Antibody Fv design against UniProt Q58102

Target, Q58102: LMDVHVLFSGGKDSSLSAVILKKLGYNPHLITINFGVIPSYKLAEETAKILGFKHKVITLDRKIVEKAADMIIEHKYPGPAIQYVHKTVLEILADEYSILADGTRRDDRVPKLSYSEIQSLEMRKNIQYITPLMGFGYKTLRHLASEFFILEEIKSGTKLSSDYEAEIRHILKERGESPEKYFPEHKQTRVVGLKKEI

Starting Fv (H: and L: mark its heavy and light chains, each numbered sequentially; target residues have no prefix): VH: EVQLVESGGGLVKPGGSLRLSCAASGFTFSDYYMSWVRQTPEKRLEWVAYISTSGSTIYFPDSVQGRFTISRDNAKNSLYLQMNSLRAEDTAVYYCAREPWYDDEYFDYWGQGTTVTVSS VL: DIVMTQTPLSLSVTPGQPASISCKSSQSLLHYEGKTYLNWYLQKPGQSPQLLIYEVSNRFSGVPDRFSGSGSGTDFTLKISRVEAEDVGVYYCMQSIQLPYTFGGGTKVEIK

Computed backbone of the complex, before any changes:
């Protein structure tokens, strides 16, 4: 039974990735990243308990999200910054863990590693990087999620959001920027219950 | 076939209250986010309430915040809108609309509407 | 709130001719994850609104291929390649990138 470390936000996609990996015979360990700016990880902790997987929070250097904020102010668009943070997190975790996974989907644009970036990461770090949702289209993902999860929505940028956005918004506010200028108050989902056994 | 049927509309004086209902059938109601959208006499569409699948997350625009409440009973496949402190500008046809819960942020099916008229 | 502006307010079209409707948002509808949250609805006379196009250009189930959507950022267009009698009604754009969801003012399409 192989251990896999899953980047985990408590949202529907990272949760579904963990469930699929469990069904495939892996032993999922959930990891939520924090940068020491605010306690953004609490929702993910609750969801991990609901799913029944081991979970830990890893605190990384605040400089990573400070650089992300610099990029957003310079470029006036958050995509490159979110991509930078995600790639940096994967590089750091690859020093510690031999099998990494996340909730990247086929139709995602950012964050998402290209094929060549995945190949480079795997070769340089001697790891496996698994994206279980990449083989599925939207209709299949919706069906699978509806078999397993009860979902609830929150606005993006709340303190309870465990994605990179919450801490980056906070840093932007500290710098006198209006985070709403760069990050819409879009609805995001979290898993709040299970419809059936994993 | 998906069906959404609103009821409870009528004539009410300013300051009054009214409760709208929406009966759902033809789909698993508890798997969908639900909204109320109103259409004014000028034919403008305005979103006025949102409720998550479990009912634990609720949003309103500022124009109705504090005056309207939304609820659902998943066992009865029913959605409700309680409207209090009604004003003339609340006069509209009120639709219930469903929103798919997974990454779909649009209203894929609407009911036939129920008319609310607020006048003295 | 995001303001959605439609033009024209009304459109009289000879059957079989093309029609084009513009929708402009006060800020970008492109989310950094890659989706653009612009949708189109049609309200036929005496009916409730119905979904035509979601996410700029995707036709909803059952919508004829004479309907097409395009655009990016803040500027969007709905086109009907050959208007038919059943296409009469009021067309609305809607943004769903953030709450509150907001609609355009509507474009009435008539046959002349």
């Amino acid at each position: 039974l192989m251990d896999v470390h899953v980047l985990f936000s408590g949202g529907k996609d990272s949760s579904l990735s963990a469930v699929i990996l469990k069904k495939l015979g892996y032993n999922p360990h959930l990891i939520t990243i924090n940068f020491g700016v605010i306690p953004s990880y609490k929702l993910a902790e609750e969801t991990a308990k609901i799913l029944g997987f081991k979970h830990k929070v890893i605190t990384l250097d605040r400089k990573i999200v400070e650089k992300a904020a610099d990029m957003i102010i310079e470029h006036k668009y958050p995509g490159p910054a979110i991509q930078y943070v995600h790639k940096t997190v994967l590089e750091i975790l690859a020093d510690e863990y031999s099998i990494l996974a996340d909730g990247t989907r086929r139709d995602d644009r950012v964050p998402k590693l290209s094929y060549s970036e995945i190949q480079s990461l795997e070769m340089r770090k001697n790891i496996q990087y698994i994206t279980p949702l990449m083989g599925f289209g939207y209709k299949t993902l919706r069906h699978l999620a509806s078999e397993f999860f009860i979902l609830e929505e929150i606005k993006s940028g709340t303190k309870l959001s465990s994605d990179y956005e919450a801490e980056i918004r906070h840093i932007l506010k500290e710098r006198g920027e209006s985070p709403e200028k760069y990050f819409p108050e879009h609805k995001q989902t979290r898993v709040v219950g299970l419809k059936k056994e994993i | 076939e998906v069906q959404l049927v609103e009821s409870g509309g009528g004539l009410v004086k300013p300051g009054g209250s009214l409760r709208l209902s929406c009966a759902a059938s033809g789909f698993t109601f508890s798997d969908y986010y639900m909204s109320w959208v109103r259409q004014t006499p000028e034919k403008r569409l305005e979103w006025v309430a949102y409720i998550s699948t479990s009912g634990s997350t609720i949003y309103f625009p500022d124009s109705v915040q504090g005056r309207f409440t939304i609820s659902r009973d998943n066992a009865k496949n029913s959605l409700y809108l309680q409207m209090n402190s009604l004003r003339a500008e609340d006069t509209a046809v009120y639709y219930c609309a469903r929103e798919p819960w997974y990454d779909d942020e649009y209203f894929d099916y609407w009911g036939q509407g129920t008319t609310v008229t607020v006048s003295s | 709130d995001i303001v959605m502006t439609q033009t024209p307010l009304s459109l009289s079209v000879t059957p079989g001719q093309p029609a084009s409707i513009s929708c402009k948002s006060s800020q970008s509808l492109l989310h950094y994850e890659g989706k653009t949250y612009l949708n189109w609805y049609l309200q036929k006379p005496g009916q409730s609104p119905q979904l035509l196009i979601y996410e700029v250009s995707n036709r909803f189930s059952g919508v004829p291929d004479r309907f097409s959507g395009s655009g990016s950022g803040t500027d969007f267009t709905l086109k009907i390649s050959r208007v038919e009698a059943e296409d009469v009604g009021v067309y609305y754009c809607m943004q769903s990138i953030q709450l509150p969801y907001t609609f355009g003012g509507g474009t009435k399409v008539e046959i002349k």

All structures and binding outcomes here are computational estimates, and none has been measured.

1. H:D104->S with L:E33->Q gives a slight predicted loss against the starting Fv, which remains the working design. H:D104 lies against Y138, hydrogen-bonds to it and forms a salt bridge with R142, whereas L:E33 bonds to R109 backbone to backbone. The variant has no reliable structure. Serine cannot supply the charge that pairs with R142, a plausible cause, but the mutations are not separated.

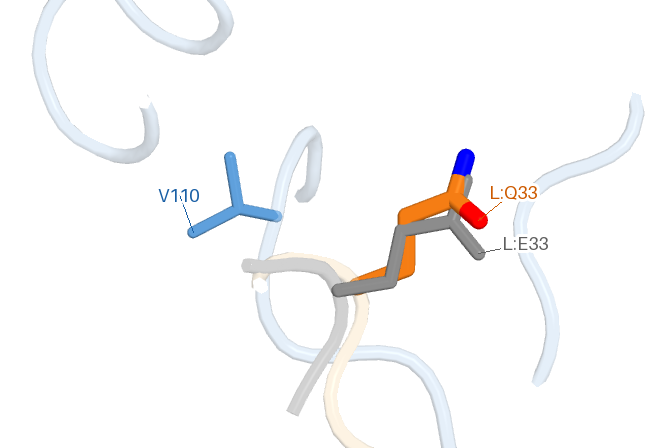
L:E33->Q beside V110, with the old side chain gray, the new one orange and the target blue. In every panel, a dashed line is a polar contact in that particular model; the description keeps to bonds found in a majority of the models.

2. H:D104->S with L:L99->F is predicted to be damaging. The acid facing R142 is again removed, and the leucine resting against K187 becomes a bulkier ring. This complex cannot be placed with confidence either, so crowding near K187 is only a conjecture. Neither mutation is kept.

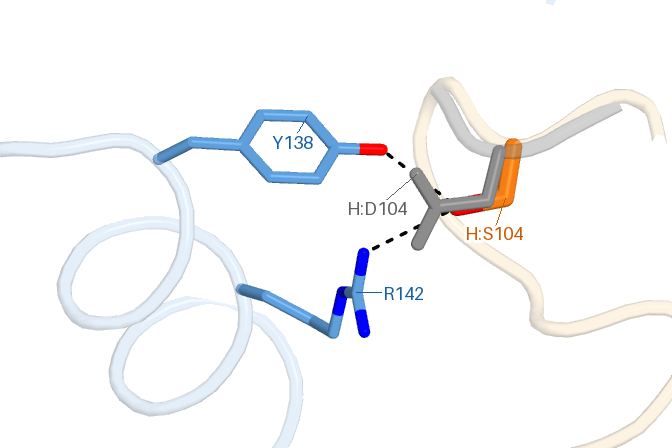
H:D104->S with Y138 and R142.

3. With H:T57->N, H:D103->Y, L:L30->F, L:Y32->M and L:S96->H, the modelled interaction gets weaker. In the working design, H:T57 hydrogen-bonds to E152 and the E153 backbone, and H:D103 pairs with K12 and R105. L:Y32 sits among Y77, P78, I82 and F183 while bonding to E165. L:L30 and L:S96 only graze Y77 and H186, respectively. The new contacts are uncertain, but losing an acid at a basic patch and a well-surrounded aromatic ring could both be costly. The set is dropped.

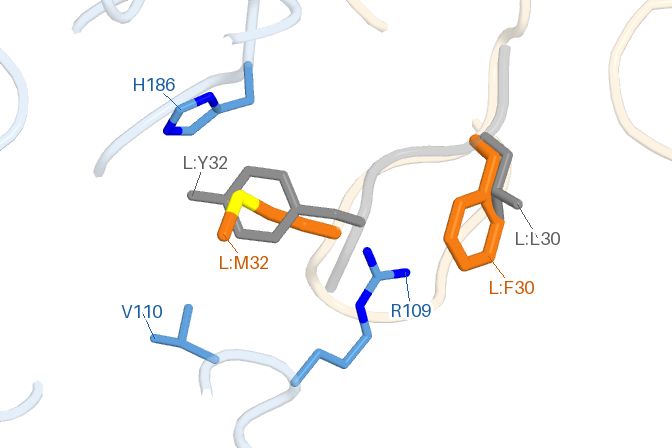
L:Y32->M and L:L30->F near R109, V110 and H186, with the old binder overlaid on the new pose.

4. H:D104->E, L:E33->Q and L:K35->R are predicted to be tolerated, with no clear change. Glutamate preserves the Y138 contacts and the R142 salt bridge, suggesting that charge matters more than length here. L:Q33 keeps the backbone bond to R109. L:K35 has no lasting contact, and its replacement approaches the similarly positive R105 without finding an acidic partner. The working design is unchanged.

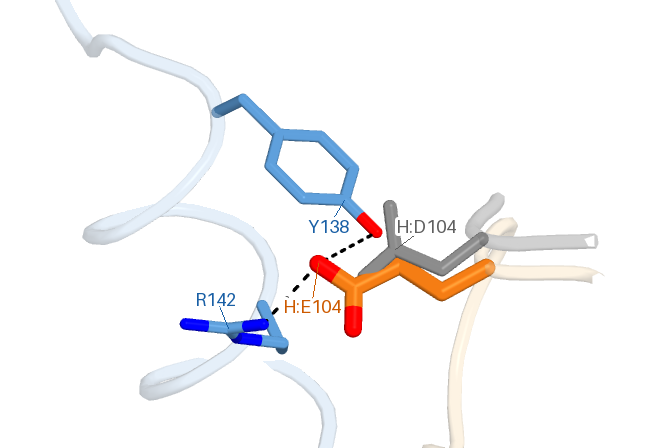
H:D104->E with Y138 and R142.

5. H:D104->E, L:L30->F, L:E33->Q, L:K35->R and L:E55->K yield a predicted gain. L:F30 lies against Y77 and R109, where leucine only brushes Y77. L:R35, still near R105, now forms salt bridges with D107 and D108, while H:E104 and L:Q33 preserve the earlier contacts. Hydrogen bonds from H:Y50 to E153 and H:Y59 to the K155 backbone disappear. Only L:F30 and L:K55 distinguish this from variant 4. L:K55 has no persistent target contact, but either addition might help position the arginine by the acidic loop. This becomes the working design.

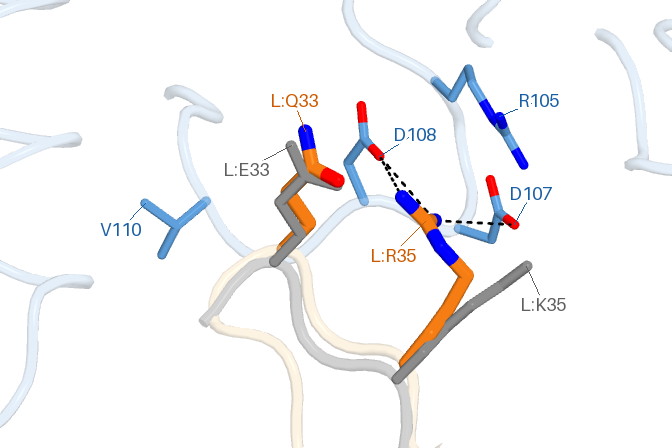
L:E33->Q and L:K35->R with R105, D107, D108 and V110.

6. H:Y59->D is predicted to be harmless but brings no gain. The ring's packing against K155 gives way to a salt bridge with the same lysine, and H:Y50 regains its bond to E153. Lysine offers both a hydrocarbon stem and a charged tip, so the two ways of meeting it may be worth about the same. Tyrosine stays.

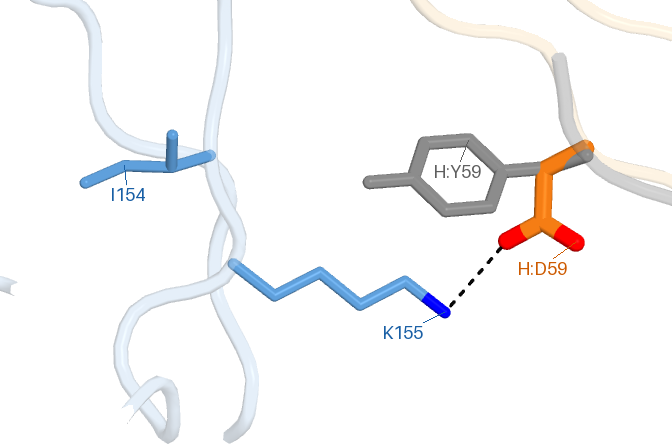
H:Y59->D beside I154 and K155.

7. H:Y50->W, H:S54->K and L:F30->L leave the modelled interaction about level. Tryptophan settles against E153 and K187, which tyrosine scarcely reaches. H:K54 trades serine's hydrogen bond to E152 for contact with I150, and L:L30 keeps Y77 but loses R109. These changes may offset one another, and none is carried forward.

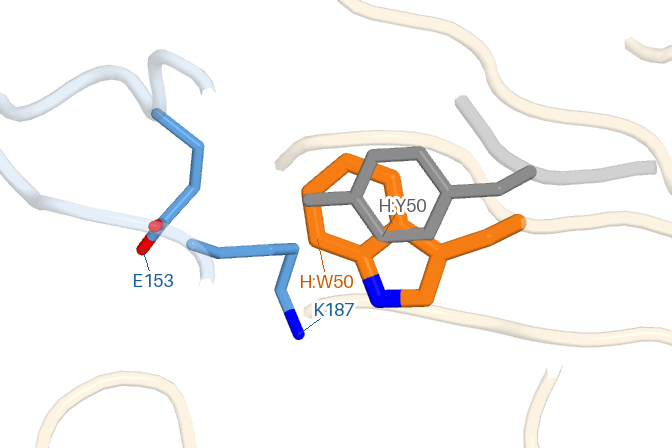
H:Y50->W with E153 and K187.

8. H:Y50->W with H:S54->R is predicted to be harmful. Tryptophan again meets E153 and K187, and arginine lies along I150 without replacing the bond to E152. H:Y59 picks up E153, but H:Y33 loses its packing and hydrogen bond there, and the salt bridge from H:D31 to K195 goes. Rearrangement around E153 may explain the result, though neither mutation can be blamed alone. Both are discarded.

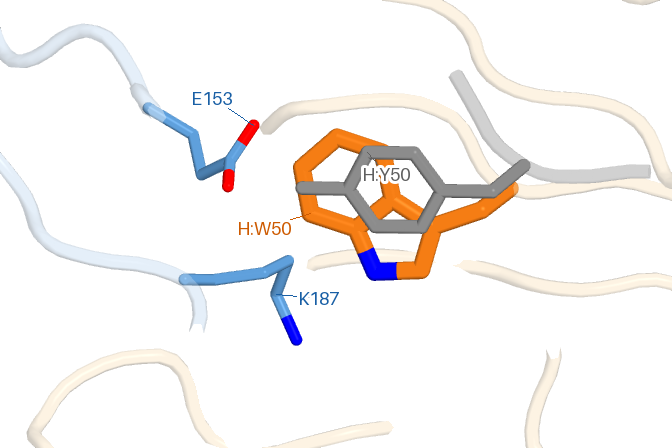
H:Y50->W in this variant, shown with E153 and K187.

9. H:Y102->F alone produces a predicted loss. The ring still contacts K12, Y138, L141, R142 and A145, and adds R105, but without the hydroxyl it cannot hydrogen-bond to D13. Further away, H186 loses its packing with L:Y37 and its bond to the L:I97 backbone, and H:Y33 loses its bond to E153. The hydroxyl appears useful in this setting, and the working design keeps it.

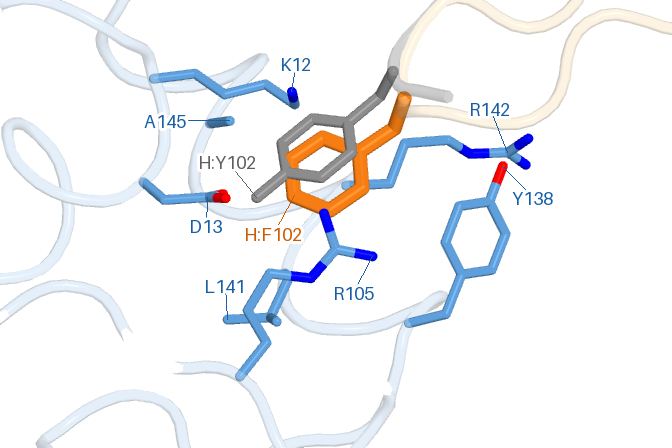
H:Y102->F among K12, D13, R105, Y138, L141, R142 and A145.

10. H:S54->R, H:Y102->F and H:D103->E together are predicted to be advantageous. H:R54 contacts I150 and this time replaces serine's hydrogen bond to E152 with a salt bridge. H:F102 shifts to L151, E153 and T189, its backbone bonding to Y138. H:E103 retains the K12 and R105 salt bridges despite nearing the acidic D13. Since the first two mutations also occur in weaker predictions, context seems to matter. The longer glutamate may let the loop settle differently, but it is not tested alone. All three enter the working design.

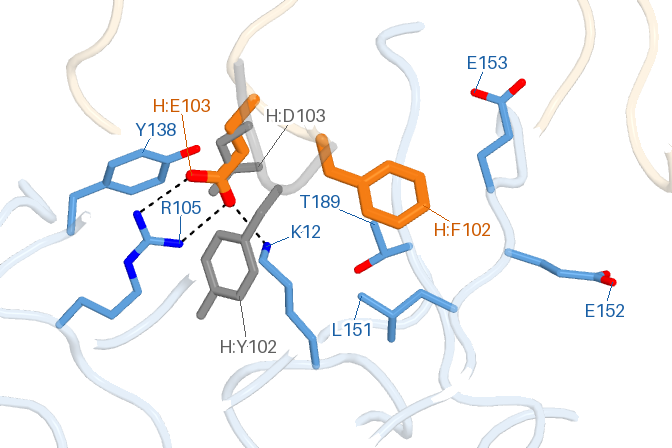
H:Y102->F and H:D103->E with K12, R105, Y138, L151, E152, E153 and T189.

11. H:S52->N, L:Q27->K and L:F30->L are predicted to be neutral overall. Asparagine reaches E153, touching and hydrogen-bonding to it where serine has no stable contact. L:K27 just grazes E180 from a previously unengaged position, and L:L30 gives up R109. H:Y32 gains a bond to R142 and H:Y33 to E153, while the links from H:D31 to K195, H:Y50 to E153 and H:S56 to E152 are lost. The exchange appears even, and the variant is set aside.

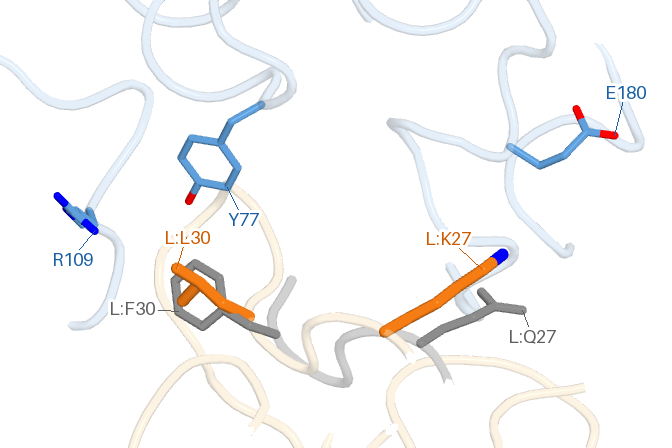
L:F30->L and L:Q27->K with Y77, R109 and E180.

12. With H:S52->N and L:F30->L, the modelled interaction gets stronger. H:N52 and H:Y33 gain hydrogen bonds to E153 as H:Y50 lets go of it, and H:D31 loses K195. L:L30 holds Y77 without reaching R109. An amide donor suits the E153 carboxylate and may contribute, although its effect is not separated from the leucine's. Comparison with variant 11 suggests that L:K27 cancels the benefit, for reasons its faint contact does not explain. Both mutations are adopted.

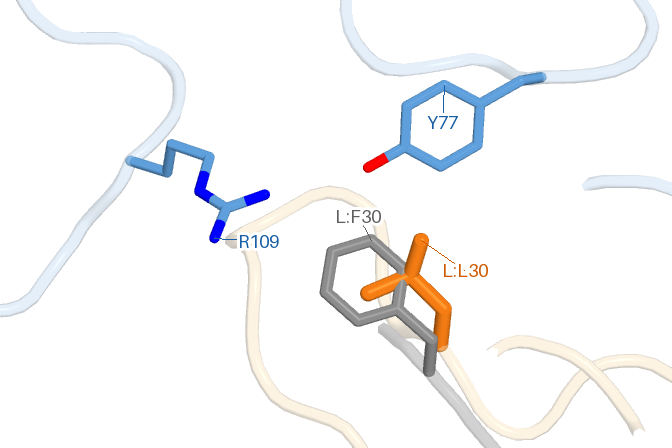
L:F30->L beside Y77 and R109.

13. H:S35->N is a probable predicted loss. Neither residue makes lasting contact with the target, and the shifts elsewhere, such as H:F102 meeting A145, do not account for the result. The larger side chain might disturb packing within the antibody. Serine is retained.

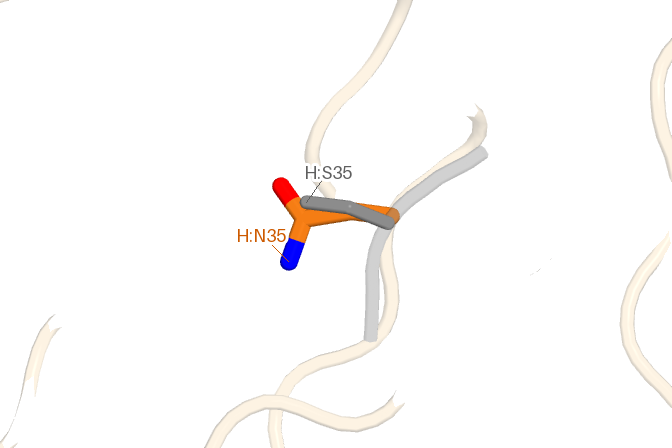
H:S35->N, with no target residue near enough to draw.

14. H:Y59->W, H:E99->W and L:Y37->M are predicted to be severely damaging. H:W59 extends its contact from K155 to E153, I154 and K187. However, H:W99 hardly reaches K187, with which glutamate forms a salt bridge, and L:M37 loses tyrosine's packing and hydrogen bond with H186. The added bulk seemingly cannot make up for these specific polar pairings, though the individual costs are unresolved. The variant is rejected.

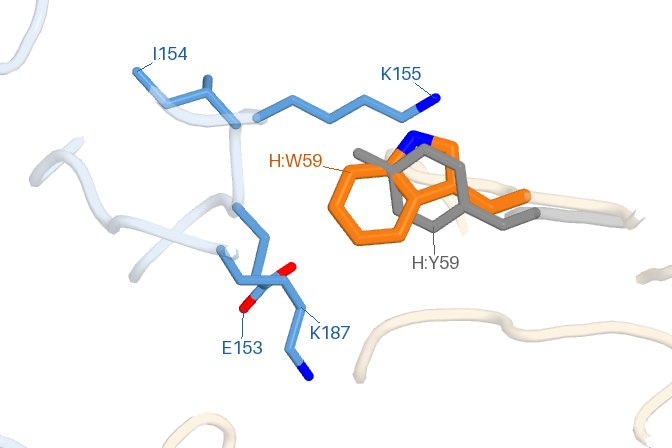
H:Y59->W with E153, I154, K155 and K187.

The best design overall is variant 12, a large predicted gain over the start, with an interface modelled at moderate confidence. It carries H:S52->N, H:S54->R, H:Y102->F, H:D103->E, H:D104->E, L:E33->Q, L:K35->R and L:E55->K.

Final Fv: VH: EVQLVESGGGLVKPGGSLRLSCAASGFTFSDYYMSWVRQTPEKRLEWVAYINTRGSTIYFPDSVQGRFTISRDNAKNSLYLQMNSLRAEDTAVYYCAREPWFEEEYFDYWGQGTTVTVSS VL: DIVMTQTPLSLSVTPGQPASISCKSSQSLLHYQGRTYLNWYLQKPGQSPQLLIYKVSNRFSGVPDRFSGSGSGTDFTLKISRVEAEDVGVYYCMQSIQLPYTFGGGTKVEIK

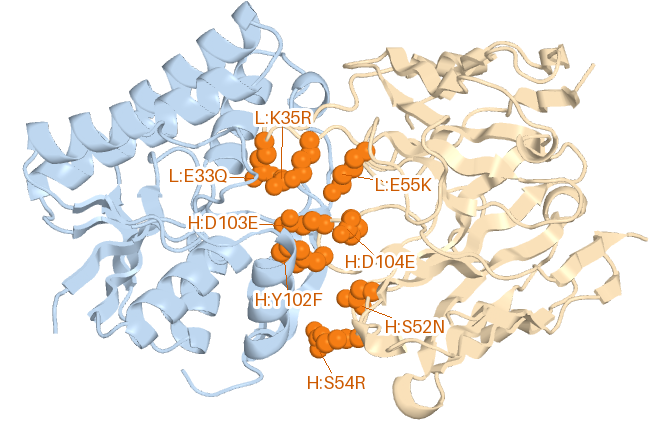
The final complex, with the target pale blue, the binder pale orange and side chains that differ from the start as orange spheres.

The predictions favor a heavy-chain CDR3 that combines acids with aromatic rings. H:E99 pairs with K187, H:E103 with K12 and R105, and H:E104 with R142. H:W101 covers R142, A145, S146 and L151. H:F102 lies against K12, Y138, L141 and R142 in the final model, although its placement varies and phenylalanine is favored only alongside other mutations. Along the target's I150 to K155 strand, the models favor hydrogen-bonding side chains at H:Y33, H:N52 and H:T57 for E153, with H:R54 resting against I150. K155 accepts either tyrosine or aspartate at H:59.

On the light chain, the favored designs keep aromatic L:Y32 among Y77, P78, I82 and F183, keep L:H31 and L:Y37 against H186, and offer positive L:R35 to D107 and D108. Leucine suffices at L:30, and L:33 acts through its backbone. The predictions discourage enlarging H:S35, tentatively, and removing the H:Y102 hydroxyl on its own. They also argue against combinations that strip the CDR3 acids or replace L:Y32 or L:Y37 with methionine, and give no sign that larger rings at H:50, H:59 or L:99 are worth adding.